Q: A tryptophan on one helix of the target, a condensation domain-containing protein from Actinomycetes, marks a site that also takes in the N-terminal strand. The binder is a nanobody, and both chains are numbered sequentially.

Target: MTVQVRAGLGEGRLVTAVESVLCRHPELRGDAARCFHRVEVGDPVAATPARLAEAGDRLESEEGLLQAVWLDAGPERSGRLLLVLHEQAGVSWQTLLPELVSGWTSSA

Starting nanobody: QVQLQESGGGLVQAGGSLRLSCTTSGFISSDSLLSWFRQAPGEEREFVGAILGGGIVIDYADSVKGRFTISRDNAKNTFYLQMNSLKTEDTAVYYCAADEDLVLGFREPDSYKYWGQGTQVTVSS

In silico complex, binder last:
């Protein structure tokens, strides 16, 4: 799943939202340090296929069942958040996505 | 390009129910962002709630939680706003809006590329 990230949102909010979801869902067996990755890119669309593949590889080689990759296009451009959930996670995007999004927007 | 058309607006007594429809045409995917906004006279457009094209409800405004429900019927290219326990302060023009992807600013009208023309909802006491 991909989500557009407006310019200026900031890494702190993204990390906090991921931490909150991992805390609420211990079955995901991860922490933000292993689950959340920032990648500086010139073109988030062009970078998406390679970074999805890397996230998929981490899901298969590590214990965590969620990967969040922020493709950071700088402070003045929109980026992308790539969200990859292991097929055996036991939770669905119907449960997780509203919780992630609530964490990102609740302070507004 | 996406085109949106609202329908189902009208006059209803406080405590009543009303169901709005938004018919979509053009390309809508399971990842598309679909939302309802409303605007009372002299006020800015206010977020009501959002759903993805695949049927995942994203959020509701606090003022409507528990009373309003958004749903999607992919077979009919339509999404709905079911409004229950209506109050006079729900009186507004209701707009549907869309974008190609979920945006982490979906509560802001400026995040949306496509808009319907609006349907009037009037709640009388």
């Amino acid at each position: 799943m991909t989500v557009q990230v407006r310019a200026g949102l900031g890494e702190g909010r993204l990390v906090t939202a991921v931490e909150s979801v991992l805390c609420r869902h211990p079955e995901l067996r991860g922490d933000a340090a292993r689950c959340f990755h920032r990648v500086e890119v010139g073109d988030p669309v062009a970078a998406t296929p390679a970074r999805l593949a890397e996230a998929g590889d981490r899901l298969e080689s590590e214990e965590g069942l969620l990967q969040a990759v922020w493709l950071d296009a700088g402070p003045e451009r929109s980026g992308r958040l790539l969200l990859v959930l292991h097929e055996q996670a036991g939770v669905s995007w119907q449960t997780l996505l509203p919780e992630l999004v609530s964490g990102w927007t609740s302070s507004a | 390009q996406v085109q949106l058309q609202e329908s189902g607006g009208g006059l209803v007594q406080a405590g009543g129910s009303l169901r709005l429809s938004c018919t979509t045409s053009g390309f809508i995917s399971s990842d598309s962002l679909l939302s309802w906004f409303r605007q009372a006279p002299g006020e800015e457009r206010e977020f009501v709630g959002a759903i993805l094209g695949g049927g995942i409800v994203i959020d509701y405004a606090d003022s409507v939680k528990g009373r309003f429900t958004i749903s999607r019927d992919n077979a009919k290219n339509t999404f709905y706003l079911q409004m229950n326990s209506l109050k006079t302060e729900d009186t507004a023009v209701y707009y549907c809006a869309a974008d190609e992807d979920l945006v982490l600013g979906f509560r802001e009208p400026d995040s949306y590329k496509y808009w319907g023309q609006g349907t009037q909802v009037t709640v009388s006491s």

How do they meet?

A: Every structure and binding outcome here is a computational prediction, not a measurement. That tryptophan, target W104, meets L104 of the binder's CDR3. Binder L102 and L104 form backbone hydrogen bonds with target Q4 on the strand, while I56 and I58 in CDR2 and F106 in CDR3 cover the target's helical face from W93 to T105. This design is the first template, meaning the best so far, on which each step builds.

Q: Would I58L with G105D be expected to raise or lower binding?

A: Raise it, most likely, and both substitutions enter the template. Binder L58 rests on target L97 and V101 as isoleucine does, and D105, like glycine, only grazes target R6. Binder F106 loses target T105. Leucine may fit better, or aspartate may suit the nearby positive charge, but the two effects cannot be separated.

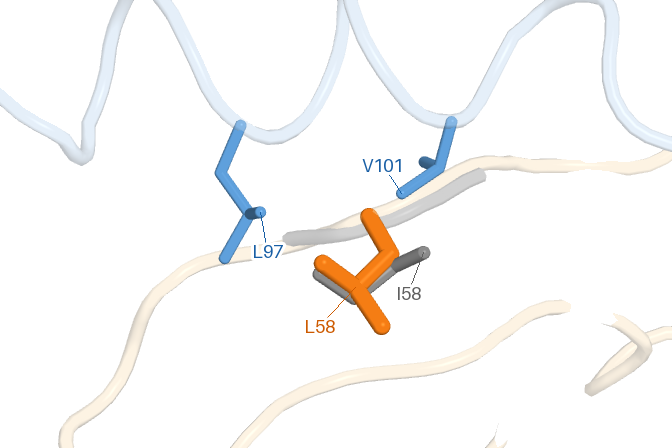
I58L beside target L97 and V101, with the old side chain gray, the new one orange and target residues blue. These views use one predicted model apiece and draw its polar contacts as dashes; the text counts only contacts that most of the models share.

Q: How would you characterise the impact of D110E on the bound state?

A: It is predicted to be essentially unaltered, so the template stays. This CDR3 aspartate has no lasting target contact, and the longer glutamate merely brushes target R6.

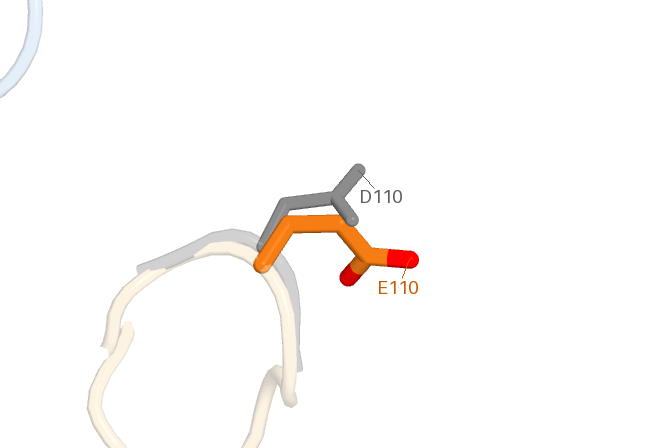
D110E, with no target residue near enough to draw.

Q: Do V57G and L102F reduce the modelled affinity?

A: No, predicted affinity stays about level, and neither is kept. Binder F102 retains leucine's contacts with target V3, L97 and Q4, while position 57 still skims target P98. New hydrogen bonds to target Q4 and W104 may offset packing lost elsewhere against target L9, L97 and P98.

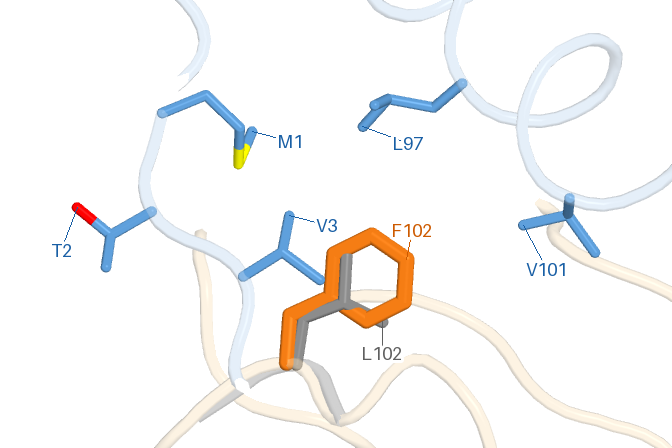
L102F among target M1, T2, V3, L97 and V101.

Q: For D31I with R107F, which direction does binding take?

A: Steeply downward in the prediction, so both are dropped. In the template, D31 in CDR1 hardly reaches target M1, and R107 in CDR3 hydrogen-bonds to the backbone of target V101. The variant cannot be placed reliably. Phenylalanine's side chain cannot make that bond, a plausible cause, though D31I may contribute.

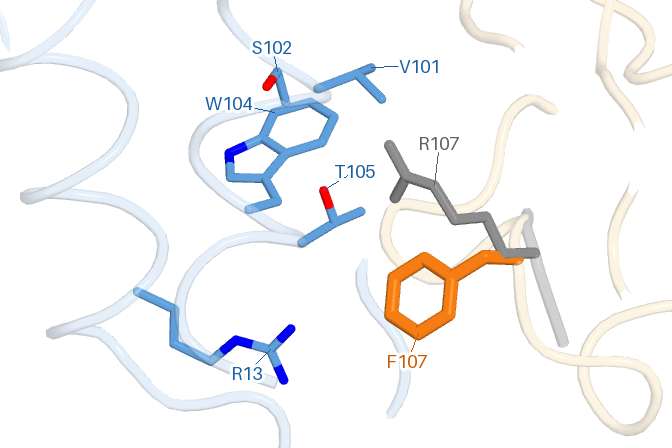
R107F with target R13, V101, S102, W104 and T105.

Q: How would predicted binding shift if the binder took on I56L?

A: It would likely weaken, so I56 stays. Isoleucine lies against target W93, Q94 and P98, whereas leucine meets Q94 and L97. Binder L104 also loses target L9, although D105 gains target W104. Branching close to the backbone may suit this end of the helix better.

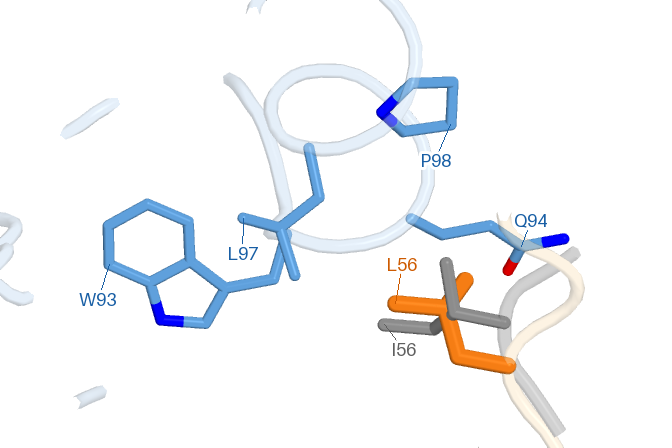
I56L against target W93, Q94, L97 and P98.

Q: Is D99A with E100D expected to enhance binding?

A: No, modelled binding is much the same, and the template stands. Alanine gives up binder D99's faint touch on target Q4, and neither acid at binder position 100 holds a target contact. Both CDR3 positions appear peripheral.

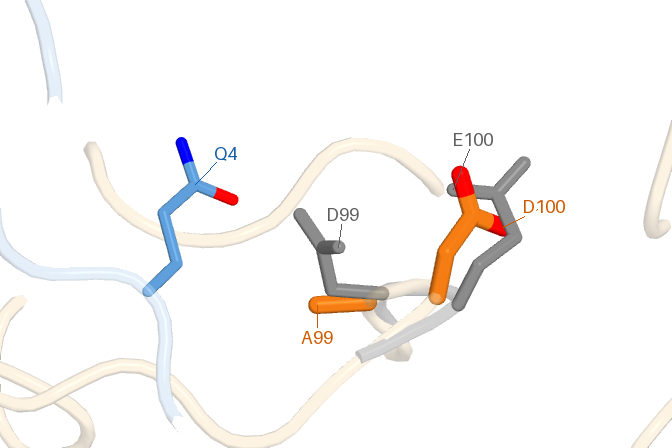
D99A and E100D near target Q4.

Q: Relative to the template, would V57R be expected to raise or lower binding?

A: Neither; it would likely leave predicted binding unchanged, and it is not adopted. Arginine, like valine, only skirts target P98, so its charge seems to find no partner. Binder L104 loses target L9 at no evident cost.

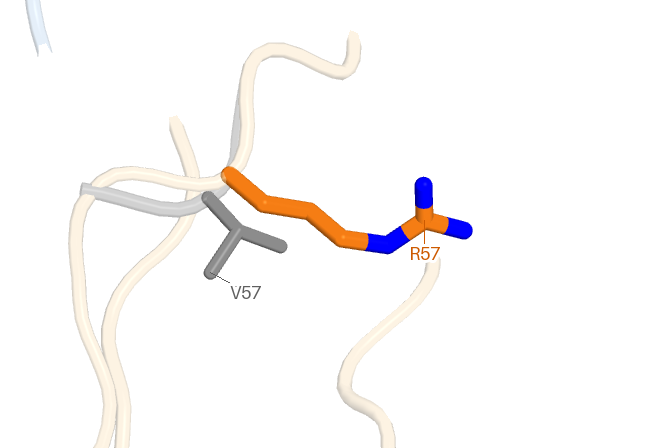
V57R, with no target residue within drawing range.

Q: What do V103T and D110E do to the bound state?

A: They are predicted to stabilise it, and both join the template. Binder T103 keeps valine's packing against target Q4 and adds a hydrogen bond to its backbone. Binder E110 has no stable contact, and L104 loses target L9. Since D110E alone makes little difference, threonine probably supplies the gain, offering a hydroxyl on a valine-like shape.

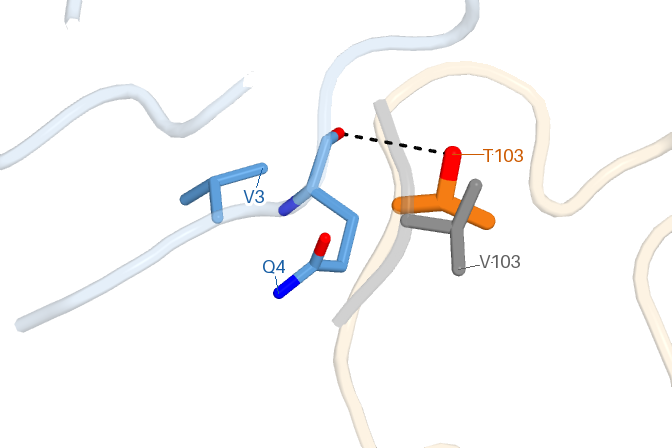
V103T beside target V3 and Q4.

Q: Does F106L reduce the binder's computed affinity?

A: No, it raises predicted affinity greatly and is carried forward. Both side chains sit on target V101, but with leucine, binder D59 also reaches V101, and binder L104 gains target L100 and V101. The smaller side chain seems to let its neighbours settle against the helix.

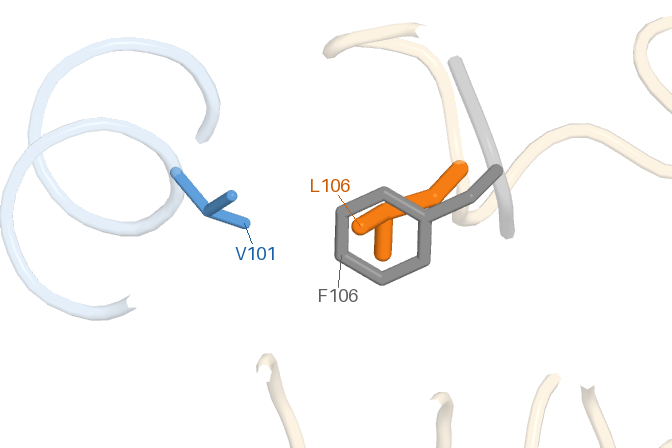
F106L against target V101.

Q: For D101K with D105G, which way does binding move?

A: Downward: computed binding deteriorates, and the template holds. By now binder D105 forms a salt bridge with target R6 and both touches and hydrogen-bonds to target W104; glycine barely reaches that tryptophan. Binder D101 lies against target Q4, whereas lysine brings a positive charge near target R80. Either change could hurt.

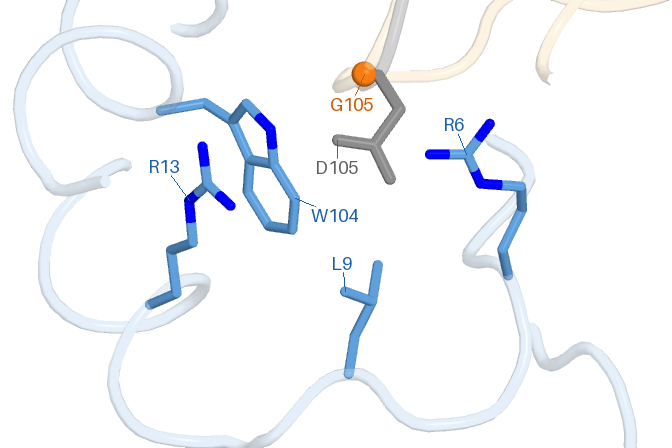
D105G with target R6, L9, R13 and W104.

Q: How would modelled binding shift with L106Y?

A: It would likely weaken sharply, so leucine remains. Tyrosine touches target T105 as well as V101, and binder L104 regains a backbone bond to target Q4. However, the helix contacts that binder D59 and L104 gain with F106L disappear. An aromatic ring here apparently holds its neighbours off the helix.

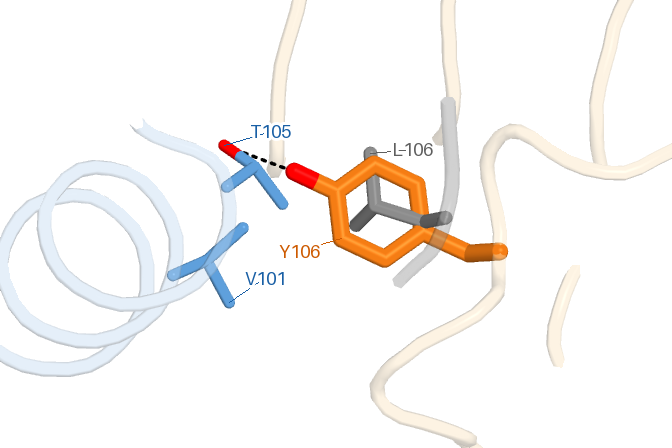
L106Y beside target V101 and T105.

Q: Is L58I with R107Y expected to enhance binding?

A: No, predicted binding falls a long way, and neither is retained. Binder position 58 keeps target V101 but loses L97. Binder R107 now leans on target T105, and tyrosine adds V101, yet binder D59 loses that valine and D105 loses its hydrogen bond to target W104. Either substitution could be responsible.

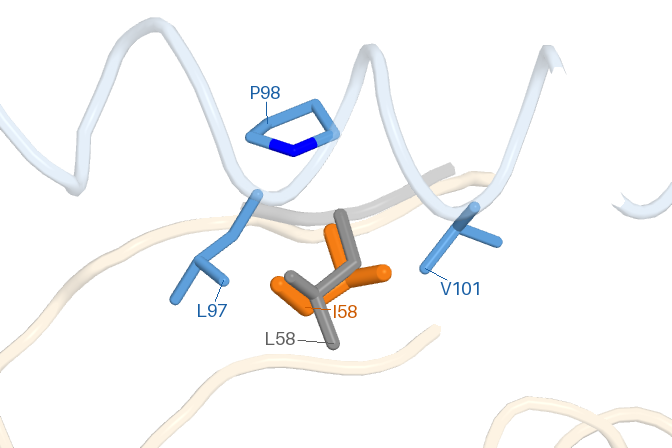
L58I near target L97, P98 and V101.

Q: Would L104Y be expected to raise or lower binding?

A: Lower it, most likely by a lot, so L104 stays. This leucine nestles among target V3, L100, V101 and W104, bridging strand and helix. Tyrosine instead meets target L9, R13 and W104, while binder L102 loses target L97 and binder D105 loses the tryptophan. The ring is probably too bulky for leucine's place.

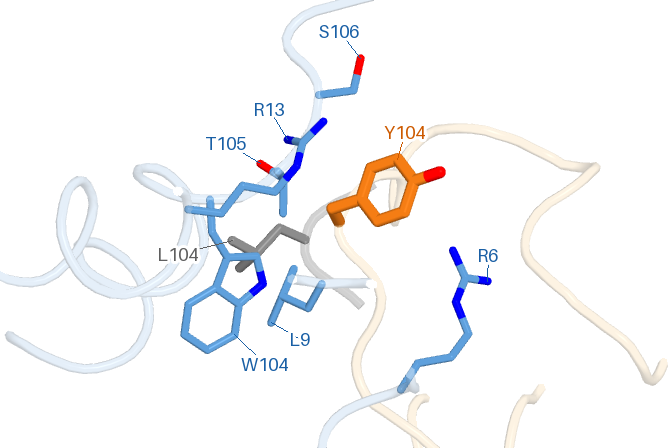
L104Y with target R6, L9, R13 and W104, the old binder laid onto the new pose.

Q: How do L58K and R107T affect the bound state?

A: It is severely destabilised in the prediction, and both are discarded. No dependable pose emerges, so the new contacts are unknown. Lysine would put a charge where leucine covers the nonpolar target L97 and V101, and threonine may fall short of arginine's contact with target T105.

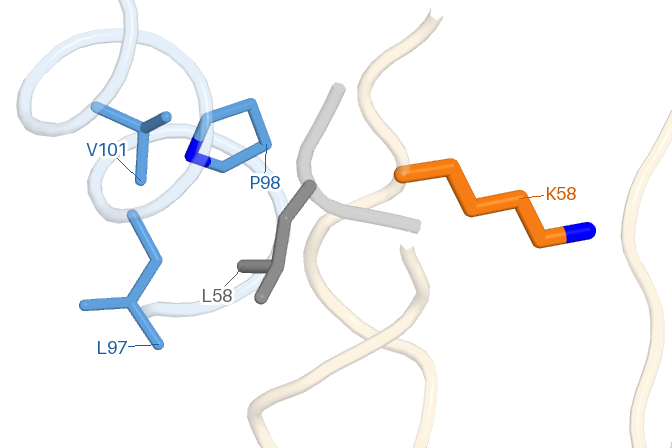
L58K with target L97, P98 and V101, the variant laid onto the earlier design's pose.

Q: Do L104T and R107L reduce the computed affinity?

A: Yes, predicted affinity drops heavily, leaving the template as it is. The binder's placement is too uncertain to read contacts from. Small, polar threonine may underfill leucine's space between target V3 and W104, but losing the arginine beside target T105 may matter too.

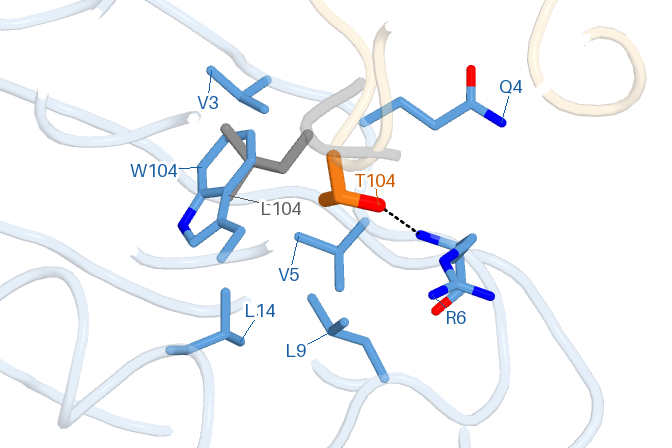
L104T among target V3, Q4, V5, R6, L9, L14 and W104.

Q: For L58M with E108L, what is the direction of any change?

A: No clear change in binding is predicted, and neither is taken up. Binder M58 holds target L97 but loses V101, suggesting some latitude among nonpolar side chains. Binder position 108 in CDR3 only brushes target R6 either way.

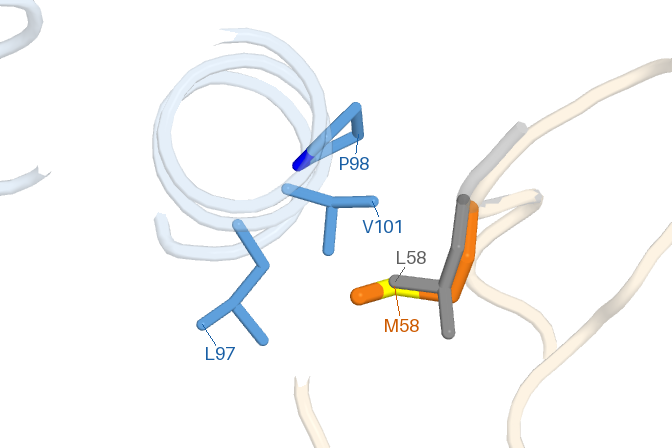
L58M beside target L97, P98 and V101.

Q: How would predicted binding shift if the binder took on D59Y?

A: It would likely weaken, so D59 stays. Tyrosine extends this CDR2 contact from target V101 to S102 and T105. Meanwhile, binder L104 trades target L100 and V101 for Q4, V5 and L9, and binder D105 loses its hydrogen bond to target W104. The added bulk seems to unseat CDR3 from the helix.

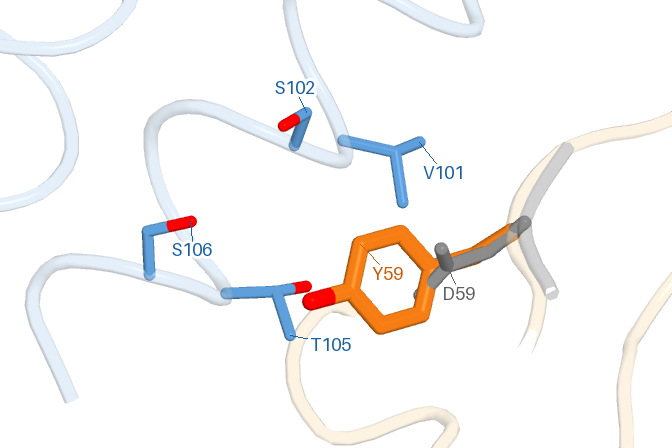
D59Y against target V101, S102, T105 and S106.

Q: Is G54S predicted to enhance binding?

A: No, binding is expected to stay about the same, and glycine is kept. Neither residue at this CDR2 position makes a persistent target contact.

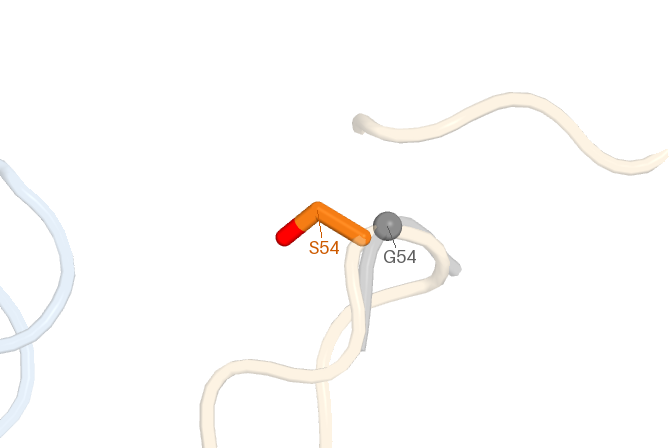
G54S, with no target residue close enough to show.

Q: Would D101K with D105T be expected to raise or lower binding?

A: Lower it greatly, most likely, so the template is unchanged. Binder K101 again trades contact with target Q4 for proximity to the like-charged target R80. Threonine touches target R6 but lacks aspartate's salt bridge and its hold on target W104. Binder L104 also slips from target L100 and V101 toward the strand, which may explain a larger loss than with D101K and D105G.

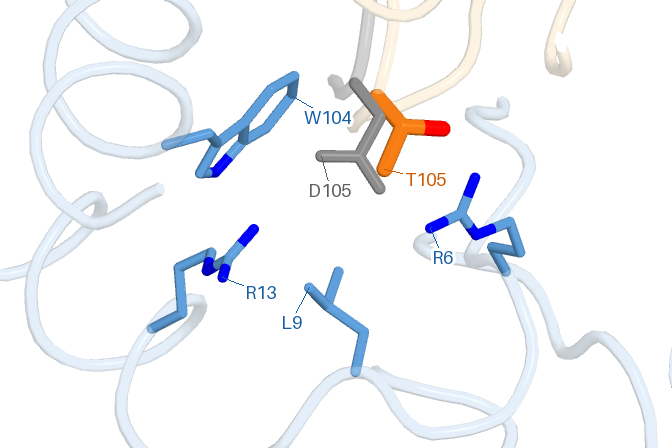
D105T with target R6, L9, R13 and W104.

Q: Which design comes out best overall?

A: The template carrying I58L, V103T, G105D, F106L and D110E. It is predicted to bind far better than the start, with a confidently modelled interface.

Its sequence: QVQLQESGGGLVQAGGSLRLSCTTSGFISSDSLLSWFRQAPGEEREFVGAILGGGIVLDYADSVKGRFTISRDNAKNTFYLQMNSLKTEDTAVYYCAADEDLTLDLREPESYKYWGQGTQVTVSS

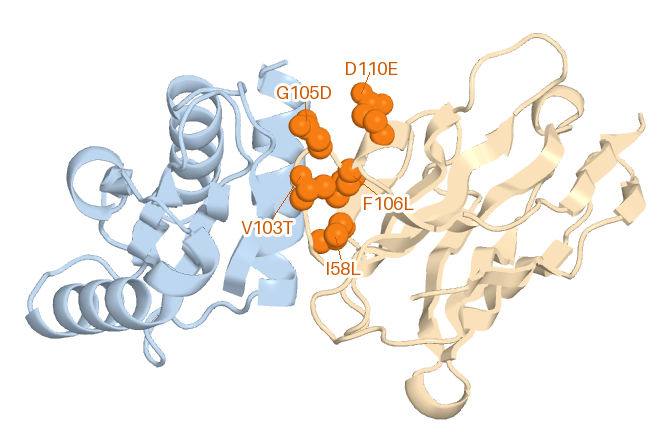
The final complex, with the target pale blue, the binder pale orange and side chains that differ from the start as orange spheres.

Q: What does this target want from a binder?

A: The predictions favor medium-sized aliphatic side chains on its nonpolar face. In CDR2, that means I56 against target W93, Q94 and P98, and L58 against target L97 and V101. In CDR3, it means L102 on target V3 and L97, L104 among target V3, L100, V101 and W104, and L106 on target V101. Methionine at binder position 58 and phenylalanine at 102 appear tolerated, each seen alongside another substitution.

They also favor polar groups with definite partners: the backbone of binder L102 and a threonine at 103 bonding to the backbone of target Q4, and binder D105 engaging target R6 and W104.

They disfavor leucine at binder position 56, tyrosine at 59 or 104, and aromatic rings at 106, where extra bulk seems to cost the neighbours their contacts. Keeping binder D101 and R107 and avoiding lysine at 58 looks prudent, although that evidence comes only from paired substitutions. Above all, the predictions favor side chains that leave binder L104 seated against the helix.